Fitting an antibody to a KTSC domain

A phenylalanine sits near the start of a strand, just past the end of a helix, on a KTSC domain-containing protein from Mucilaginibacter. That aromatic ring, the helix and the neighboring strands make up the site addressed here by an antibody Fv, a pair of heavy and light variable domains. All structures and binding outcomes below are predictions from modeled complexes, not measurements.

The target: MMTLDEFNTLSPEEKTSVAVNGNFIDVRLEKGLKVALYSHPDFYAEVFYDGDNNRITRCRAFTALSSLAAYVKLGQTNT

The starting antibody: VH: QVQLQQSGAELMKPGASVKISCKATGYSFTSSNIAWVKQRPGHGLEWIGEIYPGSGITNYNEKFKGKATFTADTSSNTAYMQLSSLTSEDSAVYYCARSDPFFRTLMYWGQGTTLTVSS VL: DIQMTQTTSSLSASLGDRVTISCRASQDIKNVLNWYQQKPDGTVKLLIYYTSTLQSGVPSRFSGSGSGTDYSLTISNLEQEDIATYFCQQSSRAPLTFGGGTKLEIK

Computed backbone of the complex, before any changes:
Amino acid sequence: MMTLDEFNTLSPEEKTSVAVNGNFIDVRLEKGLKVALYSHPDFYAEVFYDGDNNRITRCRAFTALSSLAAYVKLGQTNT
Amino acid sequence: QVQLQQSGAELMKPGASVKISCKATGYSFTSSNIAWVKQRPGHGLEWIGEIYPGSGITNYNEKFKGKATFTADTSSNTAYMQLSSLTSEDSAVYYCARSDPFFRTLMYWGQGTTLTVSS
Amino acid sequence: DIQMTQTTSSLSASLGDRVTISCRASQDIKNVLNWYQQKPDGTVKLLIYYTSTLQSGVPSRFSGSGSGTDYSLTISNLEQEDIATYFCQQSSRAPLTFGGGTKLEIK
Repeated sequence: MMTLDEFNTLSPEEKTSVAVNGNFIDVRLEKGLKVALYSHPDFYAEVFYDGDNNRITRCRAFTALSSLAAYVKLGQTNT
Repeated sequence: QVQLQQSGAELMKPGASVKISCKATGYSFTSSNIAWVKQRPGHGLEWIGEIYPGSGITNYNEKFKGKATFTADTSSNTAYMQLSSLTSEDSAVYYCARSDPFFRTLMYWGQGTTLTVSS
Repeated sequence: DIQMTQTTSSLSASLGDRVTISCRASQDIKNVLNWYQQKPDGTVKLLIYYTSTLQSGVPSRFSGSGSGTDYSLTISNLEQEDIATYFCQQSSRAPLTFGGGTKLEIK
């Protein structure tokens, strides 16, 4: 069971692999990127995706509930 | 052009081990996961797990822990799946696939490798 | 694990027909549902991902819909090349799981 601090020590590729193995919650748009939210036992993770180049551009994690505000309607998709 | 080329059919005895290869071309090998899928007649498709080739991180379906082992060689752009302690239940077609990291879709599939385990 | 059910295991239809293949999840999968086509020679390709997004190069006669636990693949104007087995698959929660498949035949 991984903690947020342990997650933050991972390389970018390792962060992406761990993040996507969580439970998918929702997707949002940010500045032309698609962002997927995953839940893990001790943290939430976001995976940022550039659909034009078919690549992951960053991954970040957090525990603060304020960071969920962009997902006001969980289960709503912006496709 | 994305292509995943798998090794040829295998005929094996119970108790042996086998290693199936999956050579990727047409994309950056470390930019996506490689998933492995088992198909037996009458049992549909089963996700065995995946490997992230750059880091070597693996995620296994619990059903296949101890049975399947994934590796990847970034110098040859080839992923491998080893199946150990073979039984007749391991007789199947095995696919590798390039997995989209965002929606975890299996975007491009290899041609499949038939494994027959016979006594 | 999330179980995926395709209650129709085989389906016969005529050229030009509209065909709908159903897929049901054992729990809400939040639209993270993909469709694959497996041809008789074993070749597999992605048709639709995230419920309704058409993969590049897939004919527009394929469409997907659904939400929650209930999803569908629709093939309009059925063609001979559509003889295949169709699988749904969820990516909402590991392990990734597939429906049992629906084999489509042309009469």

Antibody residues carry H: or L: for the heavy or light chain, and target residues have no prefix. Numbering is sequential along each chain. The phenylalanine is F24, and the light chain starts out against it. CDR-H2 lies along the helix from E13 to N21, while CDR-H3 reaches onto the strands. Each mutant is made from, and compared with, the best design so far, called the baseline.

What does L:A94L do? This CDR-L3 alanine only grazes N21, at the end of the helix.

Result: The mutant ranks worse, and the starting design remains the baseline. The prediction finds no convincing pose, so there are no new contacts to explain the loss.

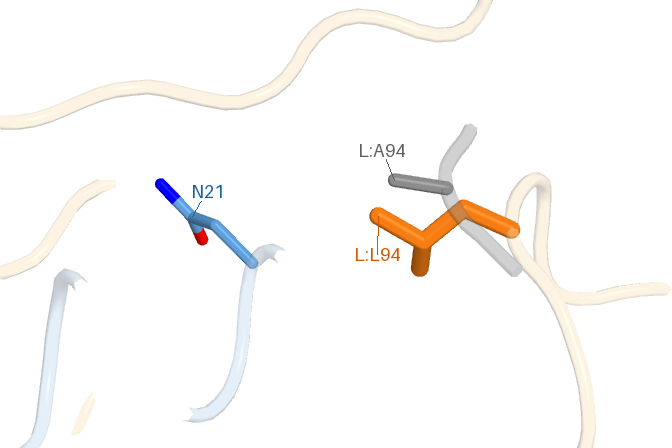
L:A94L beside N21, with the old side chain in gray, the new one in orange and the target in blue. Only one of the repeated predictions is pictured each time, with dashes for its possible hydrogen bonds; the text follows the consensus of the predictions, so the two can differ.

What about H:P101L + L:S92A + L:A94L? The CDR-H3 proline rests on I56, the CDR-L3 serine shares a backbone hydrogen bond with F24, and the alanine brushes N21.

Result: The predicted effect is positive, and all three mutations enter the baseline. H:L101 spans T16 and I56, while L:A92 and L:L94 make only glancing contact with F24 and N21. Elsewhere, H:F102 trades V27 for V47, and H:R104 stops packing on V20. A leucine bridging helix and strand is a plausible source of the gain, but the mutations share the credit. Notice that one of them has just lost on its own.

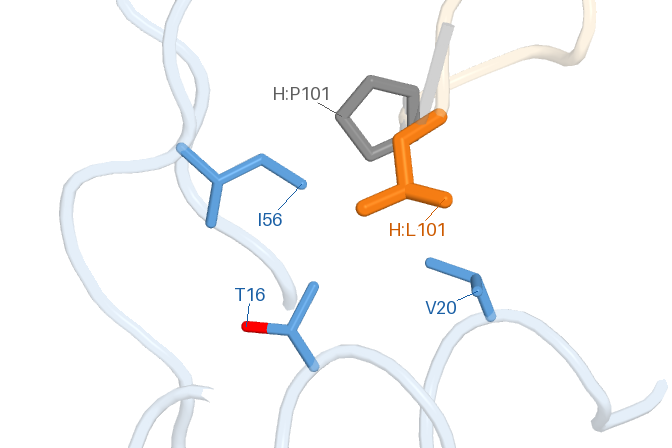
H:P101L with target residues T16, V20 and I56.

How does H:N59D + H:R98H + L:A92N fare? H:N59 in CDR-H2 hydrogen bonds to N21, while H:R98 and L:A92 skim N54 and F24, respectively.

Result: It comes out far behind in the prediction, with no reliable pose, and is dropped. Aspartate adds a charge and cannot donate a hydrogen bond as asparagine can, which may matter beside N21. Either of the other mutations could also be responsible.

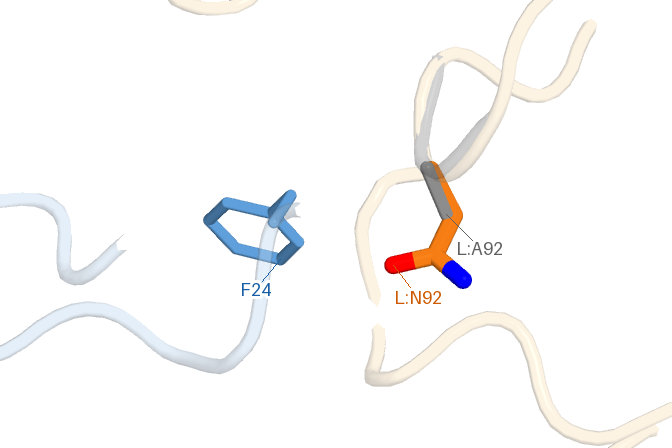
L:A92N near F24, laid onto the baseline's pose.

What happens with H:L101F + L:N31K + L:T51A? The leucine lies against T16 and I56, and neither light-chain residue has a lasting contact with the target.

Result: This is a much poorer predicted binder, without a settled pose. A rigid ring may crowd the space between helix and strand, though the light-chain mutations could also disturb their own loops.

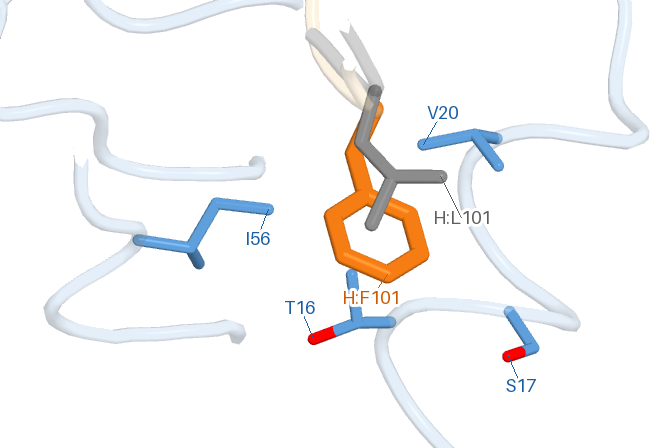
H:L101F with T16, S17, V20 and I56.

And H:L101I by itself? This swaps the leucine touching T16 and I56 for its isomer.

Result: The predicted effect is strongly negative, and no pose is well supported. Isoleucine is just as large and greasy as leucine but branches closer to the backbone, so shape appears to matter here.

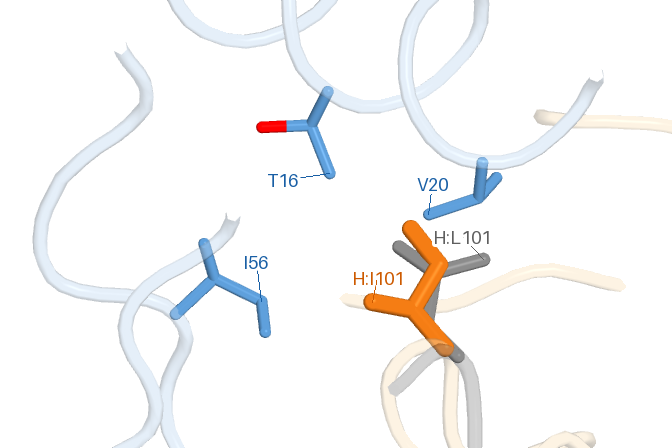
H:L101I with T16, V20 and I56.

What comes of L:Y50G + L:L94T? The CDR-L2 tyrosine leans on V27, and the leucine is at the fringe of N21.

Result: The pair ranks far worse and cannot be placed with confidence. Glycine leaves no side chain to cover V27, a likely cost, although the threonine's share is unknown.

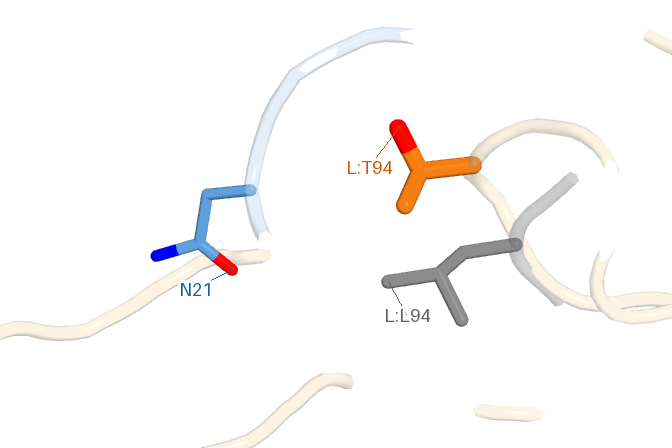
L:L94T next to N21.

How does L:Y50Q do alone? Glutamine replaces the ring that lies on V27.

Result: The mutation is computed to be highly unfavorable, again without a dependable pose. A flexible amide is probably a poor substitute for a broad aromatic face against a valine.

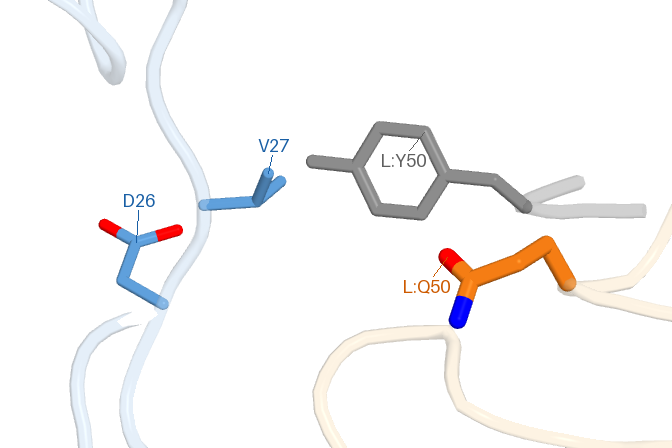
L:Y50Q with D26 and V27.

What is the effect of H:F103L + H:R104D + L:V32Q? In CDR-H3, the phenylalanine contacts V27, and the arginine hydrogen bonds to N21 and the backbone of V20. The CDR-L1 valine sits against F24.

Result: The mutant falls behind in the prediction, and its pose is uncertain. Aspartate lacks arginine's reach and its hydrogen bond donors, and glutamine puts a polar group by the F24 ring. Either could hurt, and the leucine's effect cannot be read from this mixture.

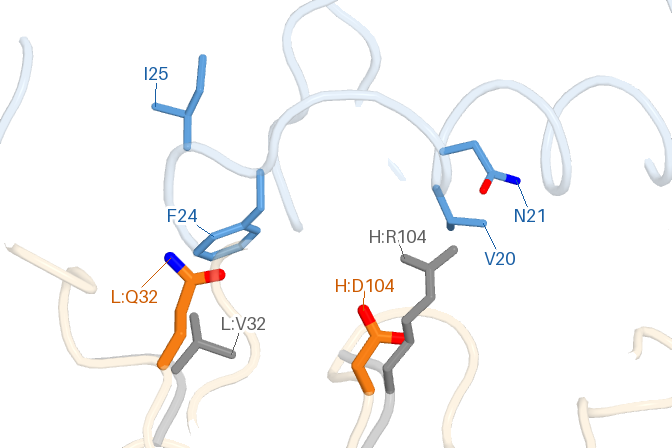
H:R104D and L:V32Q with V20, N21, F24 and I25, laid onto the baseline's pose.

What does L:V32N do? Here the only change is to the valine that meets F24.

Result: Predicted binding is far poorer, and no clear pose emerges. Asparagine is close to valine in size, which suggests that F24 needs a nonpolar partner at this position.

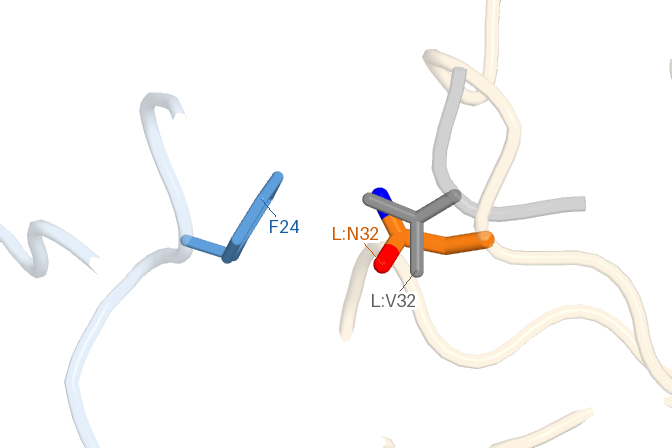
L:V32N beside F24.

How about H:D100G + L:Y50E? The CDR-H3 aspartate lightly touches Y49 and N54, and the tyrosine covers V27.

Result: The predicted effect is negative, with no trustworthy pose. Glutamate puts a charge by a hydrophobic residue and near the acidic D26, while glycine may loosen CDR-H3. The two effects cannot be separated.

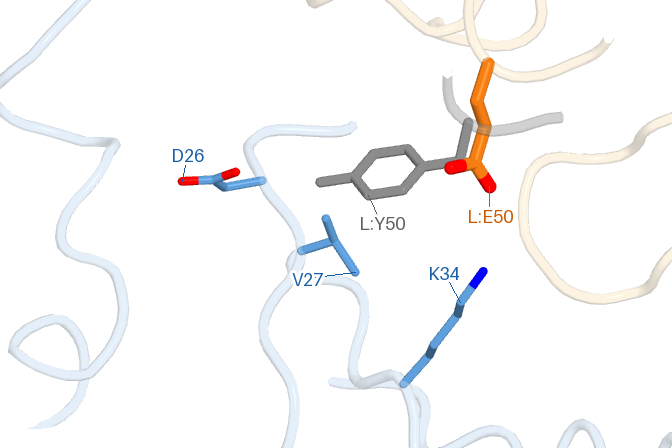
L:Y50E with D26, V27 and K34.

Where does H:L101Y + L:N31Q land? The leucine bridges T16 and I56, and the CDR-L1 asparagine has no regular partner on the target.

Result: It ranks much worse, and the model does not settle on a pose. Phenylalanine, isoleucine and tyrosine at H:101 have now all appeared in losing mutants. That fits a space suited to leucine's shape, though only isoleucine is tested alone.

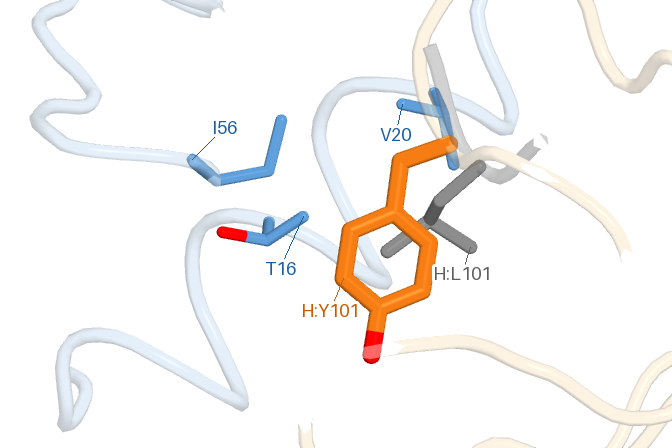
H:L101Y with T16, V20 and I56.

What happens with L:V32N + L:Y50L? These positions contact F24 and V27, respectively.

Result: The combination is computed to be very unfavorable and has no credible pose. L:V32N already does comparable damage alone, so this says little about leucine at L:50 except that it offers no rescue.

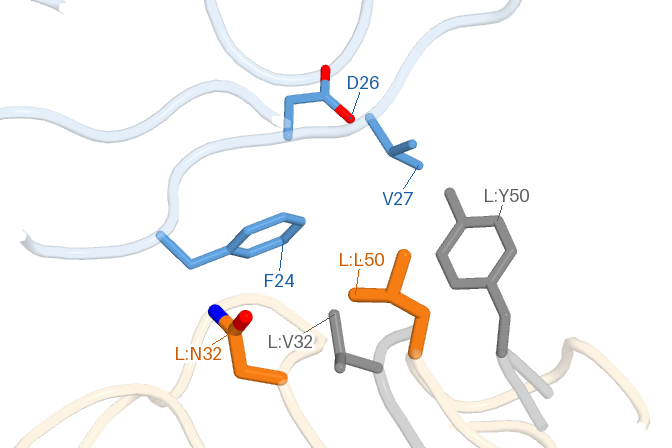
L:Y50L and L:V32N with F24, D26 and V27.

What does H:F103L do on its own? The phenylalanine rests on V27.

Result: The mutant is a better predicted binder and becomes the baseline. The leucine packs against F24 instead, joining the light-chain residues around that ring. A smaller, more flexible hydrophobic side chain seems to fit this corner better. The earlier loss with H:F103L + H:R104D + L:V32Q therefore probably comes from the other mutations.

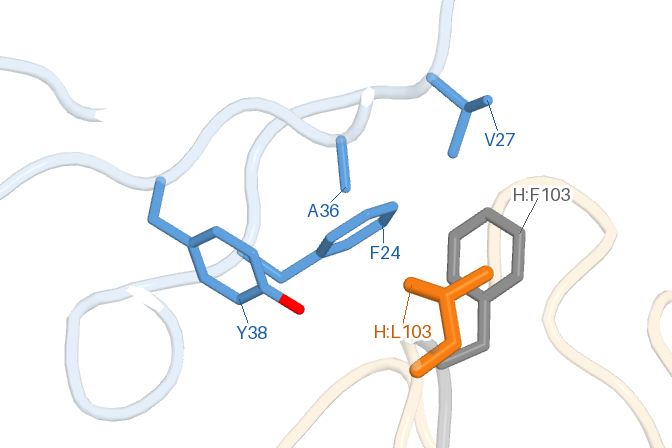
H:F103L with F24, V27, A36 and Y38.

How does H:S55V + H:L103F + L:R93Q compare? The CDR-H2 serine grazes S17, the leucine lies on F24, and the CDR-L3 arginine has no consistent contact in this baseline.

Result: It comes out behind in the prediction and is not kept. H:V55 packs against E14 and S17, and L:Q93 makes no lasting contact. The restored phenylalanine turns to K34 and Y49 instead of F24. Since it undoes the previous gain, it is the natural suspect, although the other mutations may contribute.

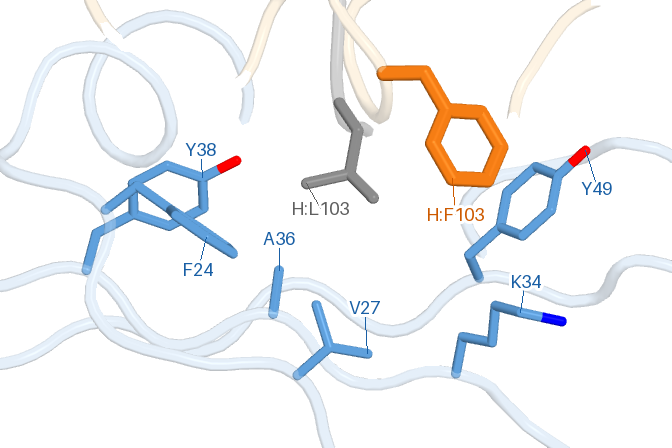
H:L103F with F24, V27, K34, A36, Y38 and Y49.

What about H:F102Q? This CDR-H3 ring nestles among K34, V35, A36, V47, Y49 and I56, and its backbone hydrogen bonds to Y38.

Result: The mutant ranks worse, so the phenylalanine stays. Glutamine keeps the Y38 bond, packs on A36 and Y49, and hydrogen bonds to the backbones of K34 and V47, but it loses V35 and I56. Meanwhile, H:S55 gains a hydrogen bond to S17, H:R104 packs on V20, and L:Y50 loses a contact with K34. The new hydrogen bonds apparently do not make up for taking a ring out of a largely hydrophobic pocket.

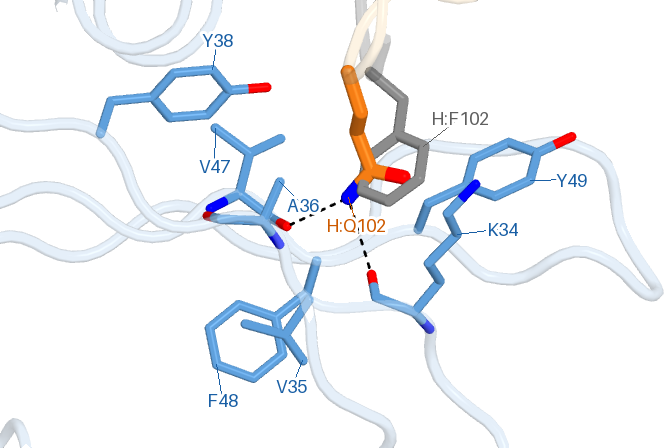
H:F102Q with K34, V35, A36, Y38, V47, F48 and Y49.

What comes of H:N59T + H:R104K? Both original residues hydrogen bond to N21, and the arginine also bonds to the backbone of V20.

Result: The pair is computed to be favorable and joins the baseline. Threonine and lysine both keep a hydrogen bond to N21, and the lysine packs against V20 in place of the backbone bond. Along the helix, H:N33 now hydrogen bonds to S17, H:Y52 meets E13 and H:S55 meets E14, while L:Y50 lets go of K34. The slimmer side chains may allow the heavy chain to sit more snugly on the helix, but neither is tested alone.

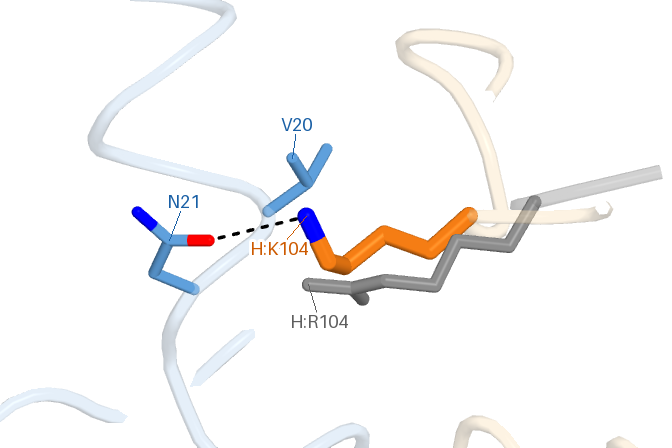
H:R104K with V20 and N21.

And H:S31D + H:S55I + L:K30Y? H:S31 in CDR-H1 has no stable contact, H:S55 touches E14, and L:K30 in CDR-L1 lies against F24.

Result: The predicted effect is negative, and the baseline stands. H:D31 finds no partner, H:I55 covers E13 and E14, and L:Y30 reaches K73 as well as F24. H:K104 also packs on N21, and L:R93 bonds to the F24 backbone. However, S17 loses both its hydrogen bond with H:N33 and its contact with H:L101. The bulkier side chains may shift the antibody on the helix, though no single mutation can be blamed.

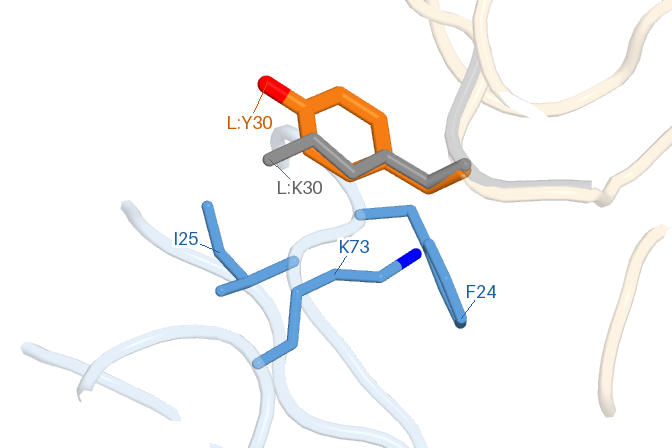
L:K30Y with F24, I25 and K73.

The best design overall carries H:N59T + H:P101L + H:F103L + H:R104K + L:S92A + L:A94L. It is a far better predicted binder than the start, although confidence in its modeled interface is only moderate.

Its sequence: VH: QVQLQQSGAELMKPGASVKISCKATGYSFTSSNIAWVKQRPGHGLEWIGEIYPGSGITTYNEKFKGKATFTADTSSNTAYMQLSSLTSEDSAVYYCARSDLFLKTLMYWGQGTTLTVSS VL: DIQMTQTTSSLSASLGDRVTISCRASQDIKNVLNWYQQKPDGTVKLLIYYTSTLQSGVPSRFSGSGSGTDYSLTISNLEQEDIATYFCQQSARLPLTFGGGTKLEIK

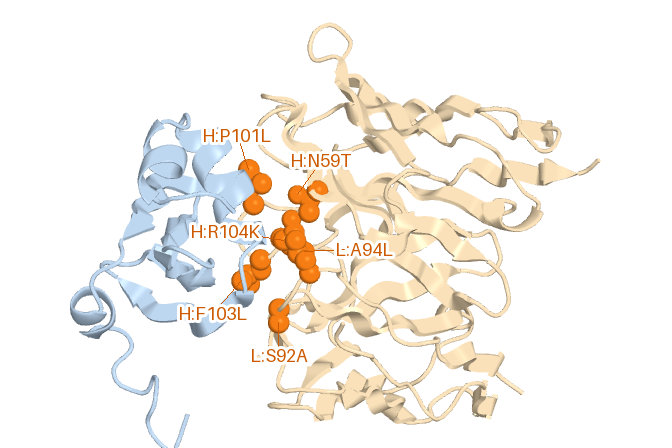
The whole final complex, with the target in pale blue, the antibody in pale orange and the side chains that differ from the start as orange spheres.

So what does this target want? On the strands, the predictions favor hydrophobic side chains of the proper shape. Phenylalanine at H:102 fills the pocket around A36, V47 and Y49, and tyrosine at L:50 covers V27. F24 is enclosed by leucine at H:103, valine at L:32 and the lysine at L:30, with a backbone hydrogen bond from L:A92. Leucine is also favored at H:101, where it ends up against T16 and S17.

Along the helix, the predictions favor a mix of packing and hydrogen bonds. H:T59 and H:K104 bond to N21, H:N33 bonds to S17, and H:Y52, H:S55 and H:I57 lie against E13, E14 and S17.

The clearest things to avoid are polar amides at H:102, L:32 and L:50, isoleucine at H:101, and phenylalanine in place of leucine at H:103. Rings at H:101, acids facing N21 and bulk at H:55 also look unpromising, though that evidence comes only from combined mutations.